Researcher: The target is a helix-turn-helix transcriptional regulator from Streptomyces.

Target sequence: MIPASQPATSQTGPGAGRPAKLYRRSEREVGVSVPARQYELAGQLLADAVEESDSTGEPVRAVLFRKAAELGERLGAEAAAGVVDLLERHGFEPRREGDTVVLGNCPFHLLARKHVETVCGMNLHLLRGALATSGDTGYEACLSPAPGRCCVVLEPAS

Starting minibinder: PSRKERAEMTRRLVKNIRRVLRGIKGEDNVRVTIDVDSGNVYRLNKRELIRLYRRAKRVLAALEQ

Predicted starting complex, target first:
Amino acid sequence: MIPASQPATSQTGPGAGRPAKLYRRSEREVGVSVPARQYELAGQLLADAVEESDSTGEPVRAVLFRKAAELGERLGAEAAAGVVDLLERHGFEPRREGDTVVLGNCPFHLLARKHVETVCGMNLHLLRGALATSGDTGYEACLSPAPGRCCVVLEPAS
Amino acid sequence: PSRKERAEMTRRLVKNIRRVLRGIKGEDNVRVTIDVDSGNVYRLNKRELIRLYRRAKRVLAALEQ
Repeated sequence: MIPASQPATSQTGPGAGRPAKLYRRSEREVGVSVPARQYELAGQLLADAVEESDSTGEPVRAVLFRKAAELGERLGAEAAAGVVDLLERHGFEPRREGDTVVLGNCPFHLLARKHVETVCGMNLHLLRGALATSGDTGYEACLSPAPGRCCVVLEPAS
Repeated sequence: PSRKERAEMTRRLVKNIRRVLRGIKGEDNVRVTIDVDSGNVYRLNKRELIRLYRRAKRVLAALEQ
């Protein structure tokens, strides 16, 4: 699961501000998807790309891919145990097939099915960014669509 | 769904619930929302989540025999 830091929803609402110390706390809410999905992250990337494209005139897909790569670089910089472990922690379900690492789950699955070029391209640049900063120079990310798995694979670097 | 497909989904479920339970260790006032296959949404308190976890492990063990 790729961490998505969301702004706290109205933490200053009436329930948060009342002296309710006897029963104490707002209920903590936790969400999980099975398989792992990151549609909120995709939405944030898309919205940011639209806004920057509108502001600068740069084509929106180019902005999206750059922002995805930048996010990937931030994730890779924090990956202490290499890119495969990073992918496992983020729900991509990496597995080895020969010299290739395939990803058994796509966190953007439904979007990728309907918008292949945009979403698989976004995912490709995300993973290229993660590779660039994770310290794992043995792989490169490539598009290799196949049924039942993510369209991005990690192949041995030349 | 095939037996292999059911086992794979159950394994995913067990893994994800275990992660959530570790993240809420020591907290009892928790609402957990689980979205299965992008459309089957379940809302559970911590006790219900623990029961689901135990059941999922039993189901997985049976599928992997």

Modeller: Every structure and binding outcome here is computed rather than measured.

Researcher: In the binder's first helix, M9 rests against target P35. What does M9F do to the predicted strength of the complex?

Modeller: Nothing notable, so the starting design remains the current lead. The phenylalanine lies against target V34 instead, plausibly trading one hydrophobic contact for another.

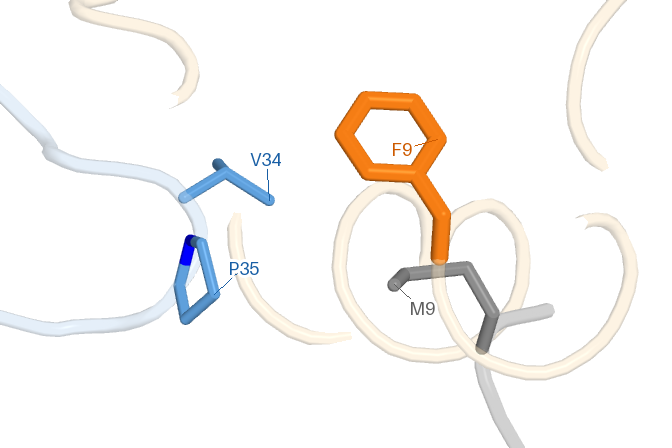
M9F beside target V34 and P35, with the old side chain gray, the new one orange and target residues blue. These views use one predicted model apiece and draw its polar contacts as dashes; a bond that most other predictions lack is treated as absent in the text.

Researcher: Binder V32 grazes target V30, and binder D37 makes a backbone hydrogen bond with target V34. Would the V32M, D37V mutant be a stronger or a weaker candidate?

Modeller: Far weaker, the prediction suggests. No reliable bound arrangement emerges, so I cannot describe new contacts or separate the two edits.

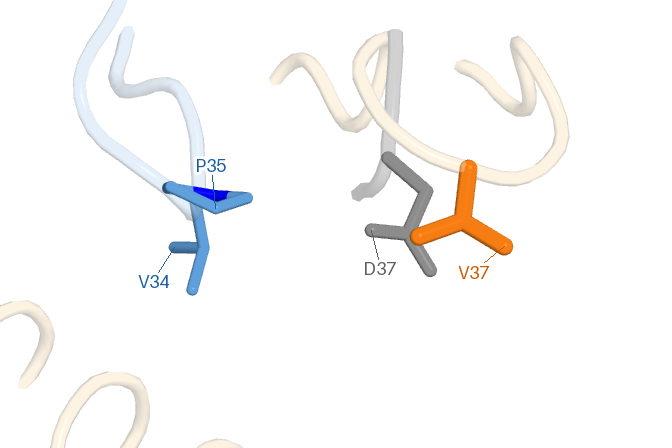
D37V near target V34 and P35, with the mutant overlaid on the earlier pose.

Researcher: Binder E27, in a loop, lies against target R28 and forms a salt bridge with it. Claim: E27L is predicted to bind better than the current lead. Agree or disagree?

Modeller: Disagree; it is predicted to bind far worse, and its placement is uncertain. Leucine's side chain offers neither charge nor hydrogen bonds, so it probably removes a polar anchor.

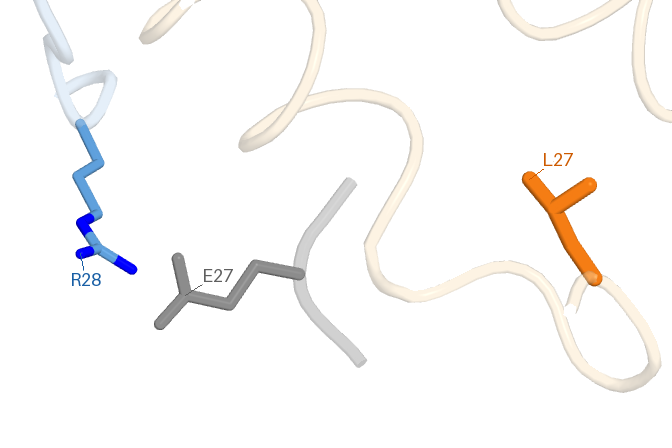
E27L and target R28, with the mutant overlaid on the earlier pose.

Researcher: E27Q replaces that same salt-bridging glutamate with a neutral amide. Tighter or looser predicted binding?

Modeller: Neither, really, and the current lead stays. Glutamine hydrogen-bonds to target R28. Set beside leucine, this suggests that a polar partner for the arginine is enough, even without a full charge.

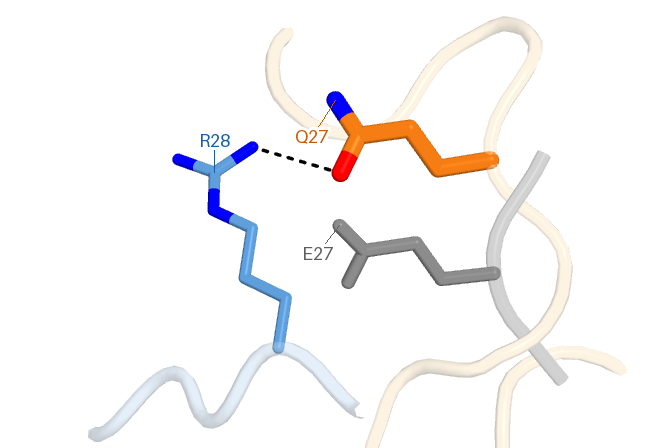
E27Q beside target R28.

Researcher: Binder N16, in the first helix, sits against target V32 and V34. What does N16T do to the modelled strength of the complex?

Modeller: It strengthens it greatly in the prediction, and this mutant becomes the current lead. Threonine touches the same valines, so the contacts alone don't explain the gain. Its methyl group may suit that hydrophobic surface better than an amide, which is costly to take out of water.

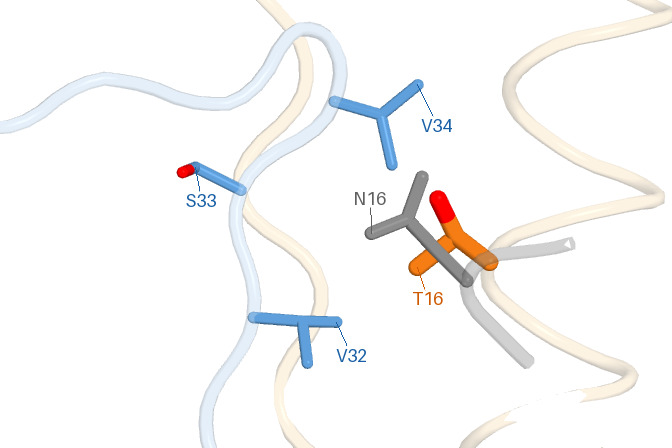
N16T with target V32, S33 and V34.

Researcher: Binder Y42, on the second strand, has no lasting contact with the target. Would Y42L make a stronger or a weaker candidate?

Modeller: Neither; it is predicted to be about equivalent and isn't kept. Leucine makes no lasting contact either, which probably explains the indifference.

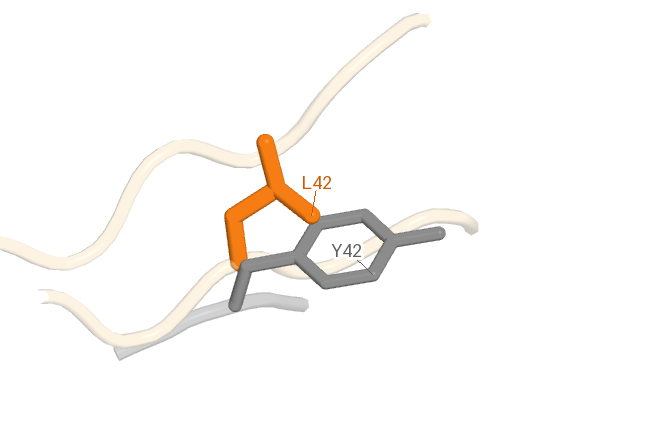
Y42L, with no target residue near enough to draw.

Researcher: Binder R12 touches target P35, salt-bridges to target E93 and hydrogen-bonds to the backbone of target G104. Binder V32 brushes target V30. Claim: R12I with V32L beats the current lead. Agree or disagree?

Modeller: Disagree; predicted binding is worse. Binder I12 touches target E93, and binder L32 meets target V32. The binder shifts, its K15 pairing with target E93 while its T16 leaves target V32. Losing arginine's polar bonds may be the cost, though either edit could contribute.

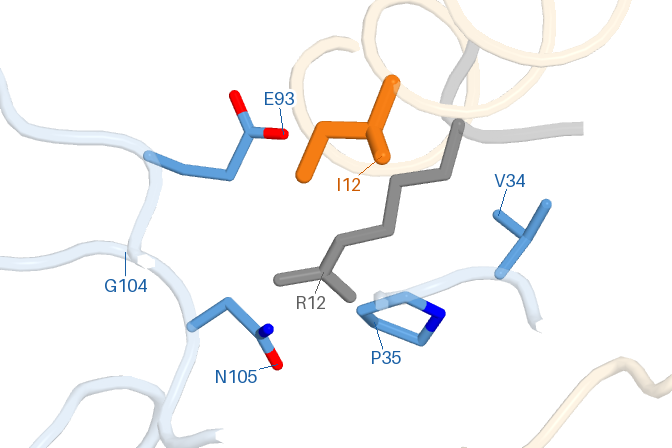
R12I among target V34, P35, E93, G104 and N105.

Researcher: Binder I34, on the first strand, leans on target V32, and binder D37 bonds to the backbone of target V34. Tighter or looser after I34F with D37V?

Modeller: Much looser by prediction, with no dependable docked structure. The ring might crowd the paired strands, or valine might suit the loop poorly. Both mutants containing D37V fare badly, but neither isolates it.

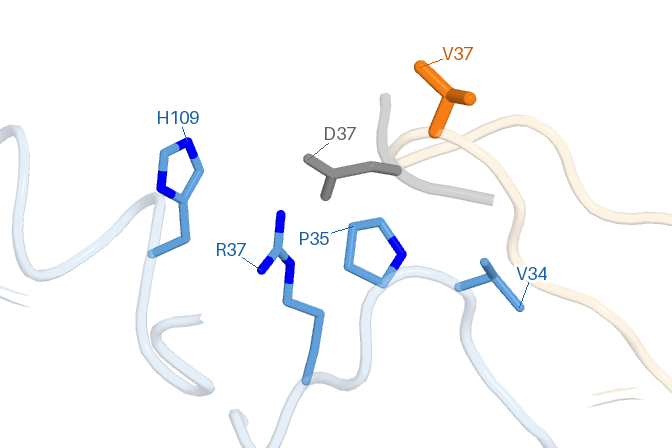
D37V with target V34, P35, R37 and H109.

Researcher: Binder D35 touches target S33 and pairs with the backbone of target V32 and V34. What does D35I do to the complex when combined with D37Y, at the loop position bonded to target V34?

Modeller: Nothing notable to its predicted strength, so neither is adopted here. The backbone bonds survive, and tyrosine spreads over target S33, P35, R37 and Y39. Touching more surface evidently need not bring a net gain.

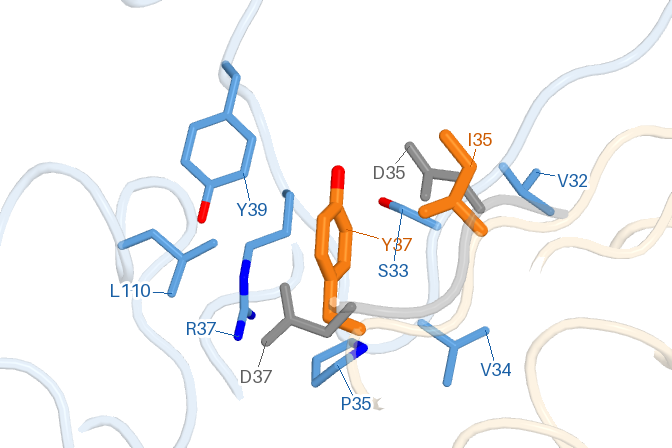
D37Y and D35I along target V32 to P35, with R37, Y39 and L110.

Researcher: Binder R12 pairs with target E93, binder L13 rests on target V34, and binder E27 pairs with target R28. Would R12T, L13M and E27L together make a stronger or a weaker candidate?

Modeller: Far weaker, as modelled. Threonine hydrogen-bonds to target E93, methionine only skims target V34, and leucine lies against target R28. Losing both salt bridges is a likely cause, consistent with E27L alone, though each edit's share is unknown.

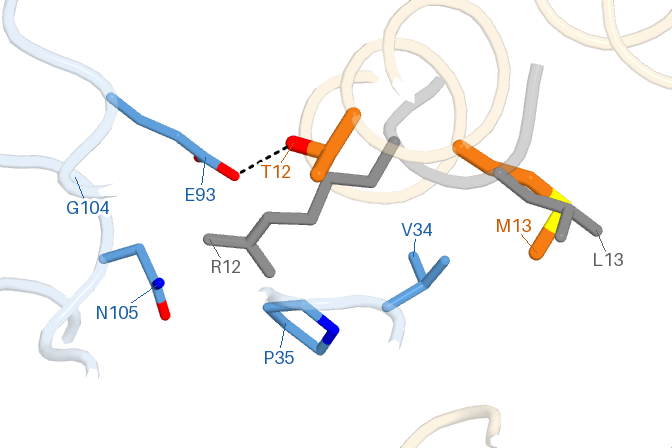
R12T and L13M near target V34, P35, E93, G104 and N105.

Researcher: Binder N29, in the loop before the first strand, touches target E27 and bonds to the backbone of target R28. Claim: N29H improves on the current lead. Agree or disagree?

Modeller: Disagree; it is expected to bind worse. Histidine adds a backbone bond with target V30, but the binder shifts and its E27 loses the salt bridge to target R28. The contacts gained along the strand apparently fail to compensate.

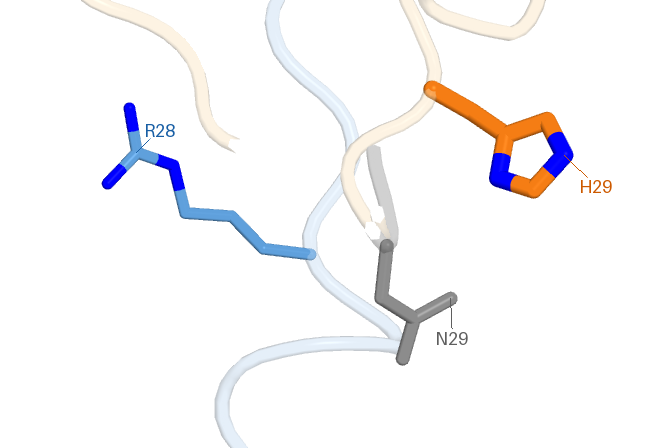
N29H beside target R28, with the old binder overlaid on the new pose.

Researcher: D37W changes only the binder loop residue that bonds to the backbone of target V34. Tighter or looser?

Modeller: Much looser in the prediction. Tryptophan keeps that bond and touches target P35, while binder M9 loses its hold on target V34 and P35. This particular ring may displace the methionine. Since tyrosine is tolerated alongside D35I, I wouldn't blame aromatic rings in general.

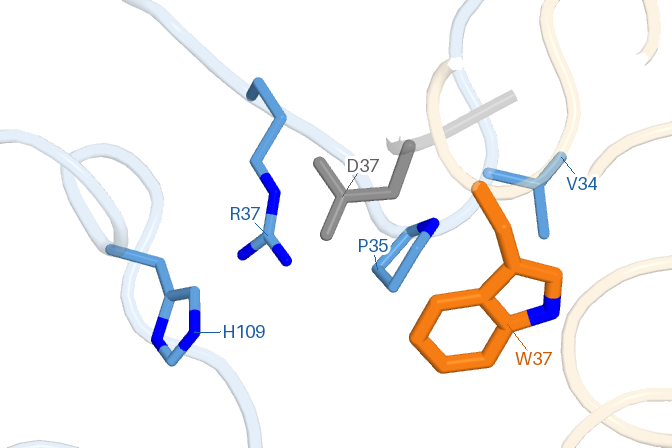
D37W with target V34, P35, R37 and H109.

Researcher: R12E reverses the charge of the binder arginine that contacts target P35, E93 and G104. What does it do to the strength of the complex?

Modeller: It is predicted to weaken it sharply. The glutamate still touches target E93, but now sits close to the negative charges of both that residue and target E88. Repulsion probably replaces attraction, and every mutant lacking this arginine fares worse.

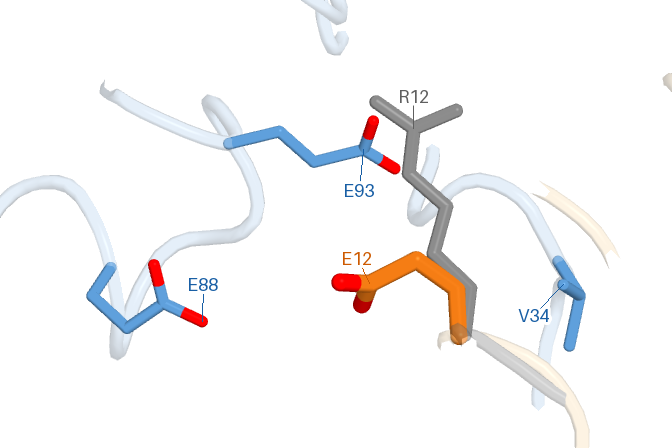
R12E near target V34, E88 and E93, with the old binder overlaid on the new pose.

Researcher: Binder N29 and R31 both touch target E27, the arginine through a salt bridge, and both bond to the target's backbone. Binder R43 has no steady partner on the target. Would N29Q, R31K and R43V make a stronger or a weaker candidate?

Modeller: Far weaker, it seems from the prediction. Lysine touches target E29 without the old salt bridge, valine scarcely reaches the same residue, and glutamine bonds to the backbone of target R28 and V30. Binder K31 and T33 find backbone partners farther along the target strand. That slipped pairing may be the cost, but no single edit can be blamed.

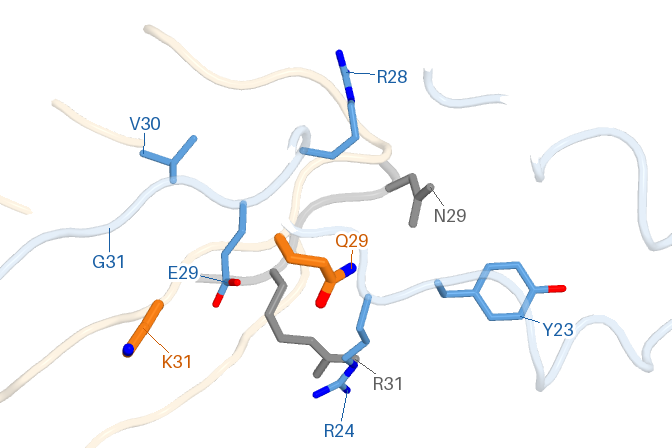
R31K and N29Q near target Y23, R24 and R28 to G31, with the old binder overlaid on the new pose.

Researcher: Binder E8 sits near the like charge of target E93, while binder L13 and D37 both engage target V34. Claim: E8G, L13R and D37F together give a better binder. Agree or disagree?

Modeller: Disagree; computed binding is far worse, with no trustworthy pose. Glycine can destabilize a helix, arginine is a poor match for valine, and phenylalanine adds bulk to the loop. Any of these could contribute.

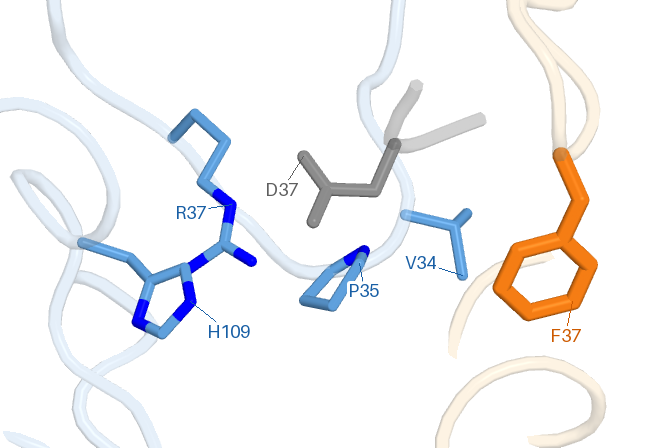
D37F near target V34, P35, R37 and H109, with the mutant overlaid on the earlier pose.

Researcher: In the current lead, M9 touches target V34 and P35, the G23 backbone hydrogen-bonds to target R28, and D35 pairs with target V32 and V34. Tighter or looser after M9F, G23E and D35I?

Modeller: Tighter, as predicted, and all three join N16T in the current lead. Phenylalanine rests on target V34, glutamate forms a salt bridge with target R28, and isoleucine preserves the strand pairing. Binder E8 is no longer close to target E93, though binder D37 loses its backbone bond. The added salt bridge may help, but no mutant isolates G23E.

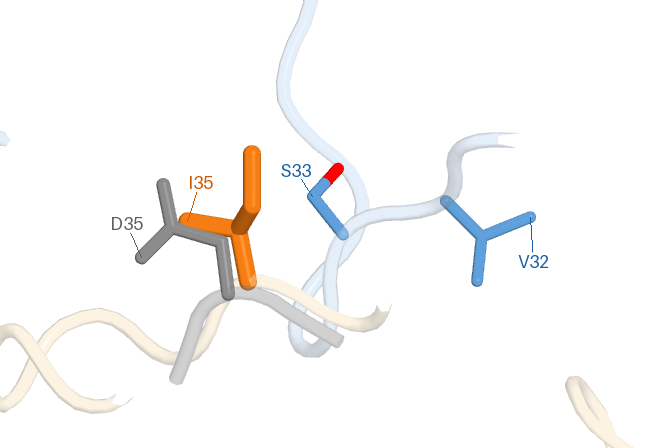
D35I beside target V32 and S33.

Researcher: Binder E8 now has no persistent target contact, and binder V36, on the first strand, only grazes target V34. What does E8L with V36G do to the strength of the complex?

Modeller: It strengthens it in the prediction, making this the current lead. Leucine has no persistent contact either, and glycine still just grazes target V34. These contacts don't explain the gain, and neither edit can take sole credit.

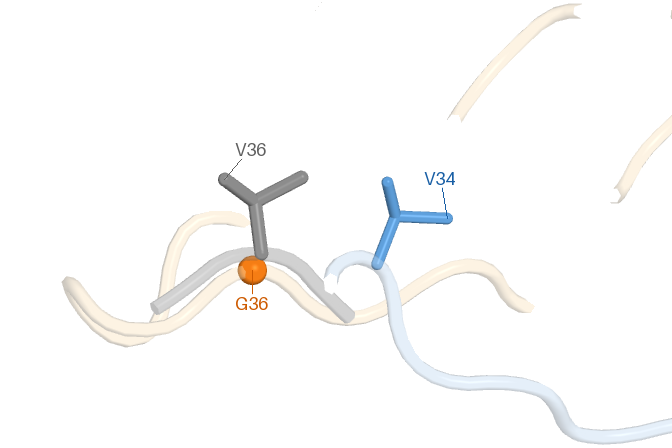
V36G beside target V34.

Researcher: Which design ranks best overall?

Modeller: The one carrying E8L, M9F, N16T, G23E, D35I and V36G. It is predicted to bind far better than the start, with a confidently modelled interface.

Its sequence: PSRKERALFTRRLVKTIRRVLREIKGEDNVRVTIIGDSGNVYRLNKRELIRLYRRAKRVLAALEQ

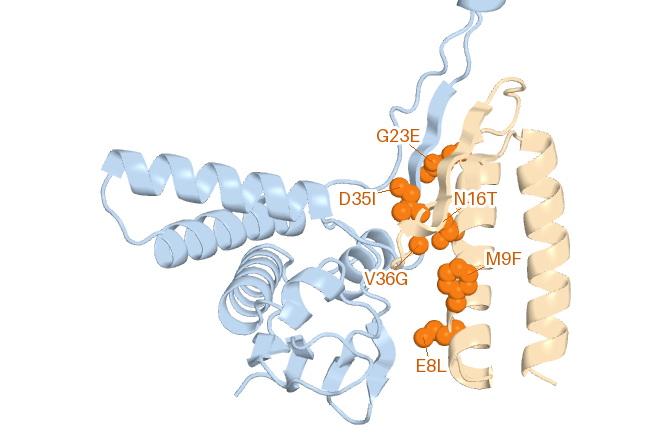
The whole final complex, with the target pale blue, the binder pale orange and side chains that differ from the start as orange spheres.

Researcher: What does this target want from a binder?

Modeller: The predictions favor backbone pairing with the target strand from R28 to V34, through binder N29, R31, T33 and I35. They also favor largely nonpolar cover for that strand's valines, from binder F9, L13, T16, V20 and I34. Threonine in place of asparagine at binder position 16 is the clearest single gain.

Around that core, they favor complementary charges: binder R12 with target E93, binder K15 with target E88, and binder R31 with target E27. Binder position 27 does best with a polar partner for target R28, either glutamate or glutamine. In the final model, binder D37 pairs with target R37, while the salt bridge from binder E23 is no longer evident, so it looks less dependable.

The predictions disfavor an acid at binder position 12, leucine at 27, tryptophan at 37, and edits around 29 and 31 that shift the strand pairing.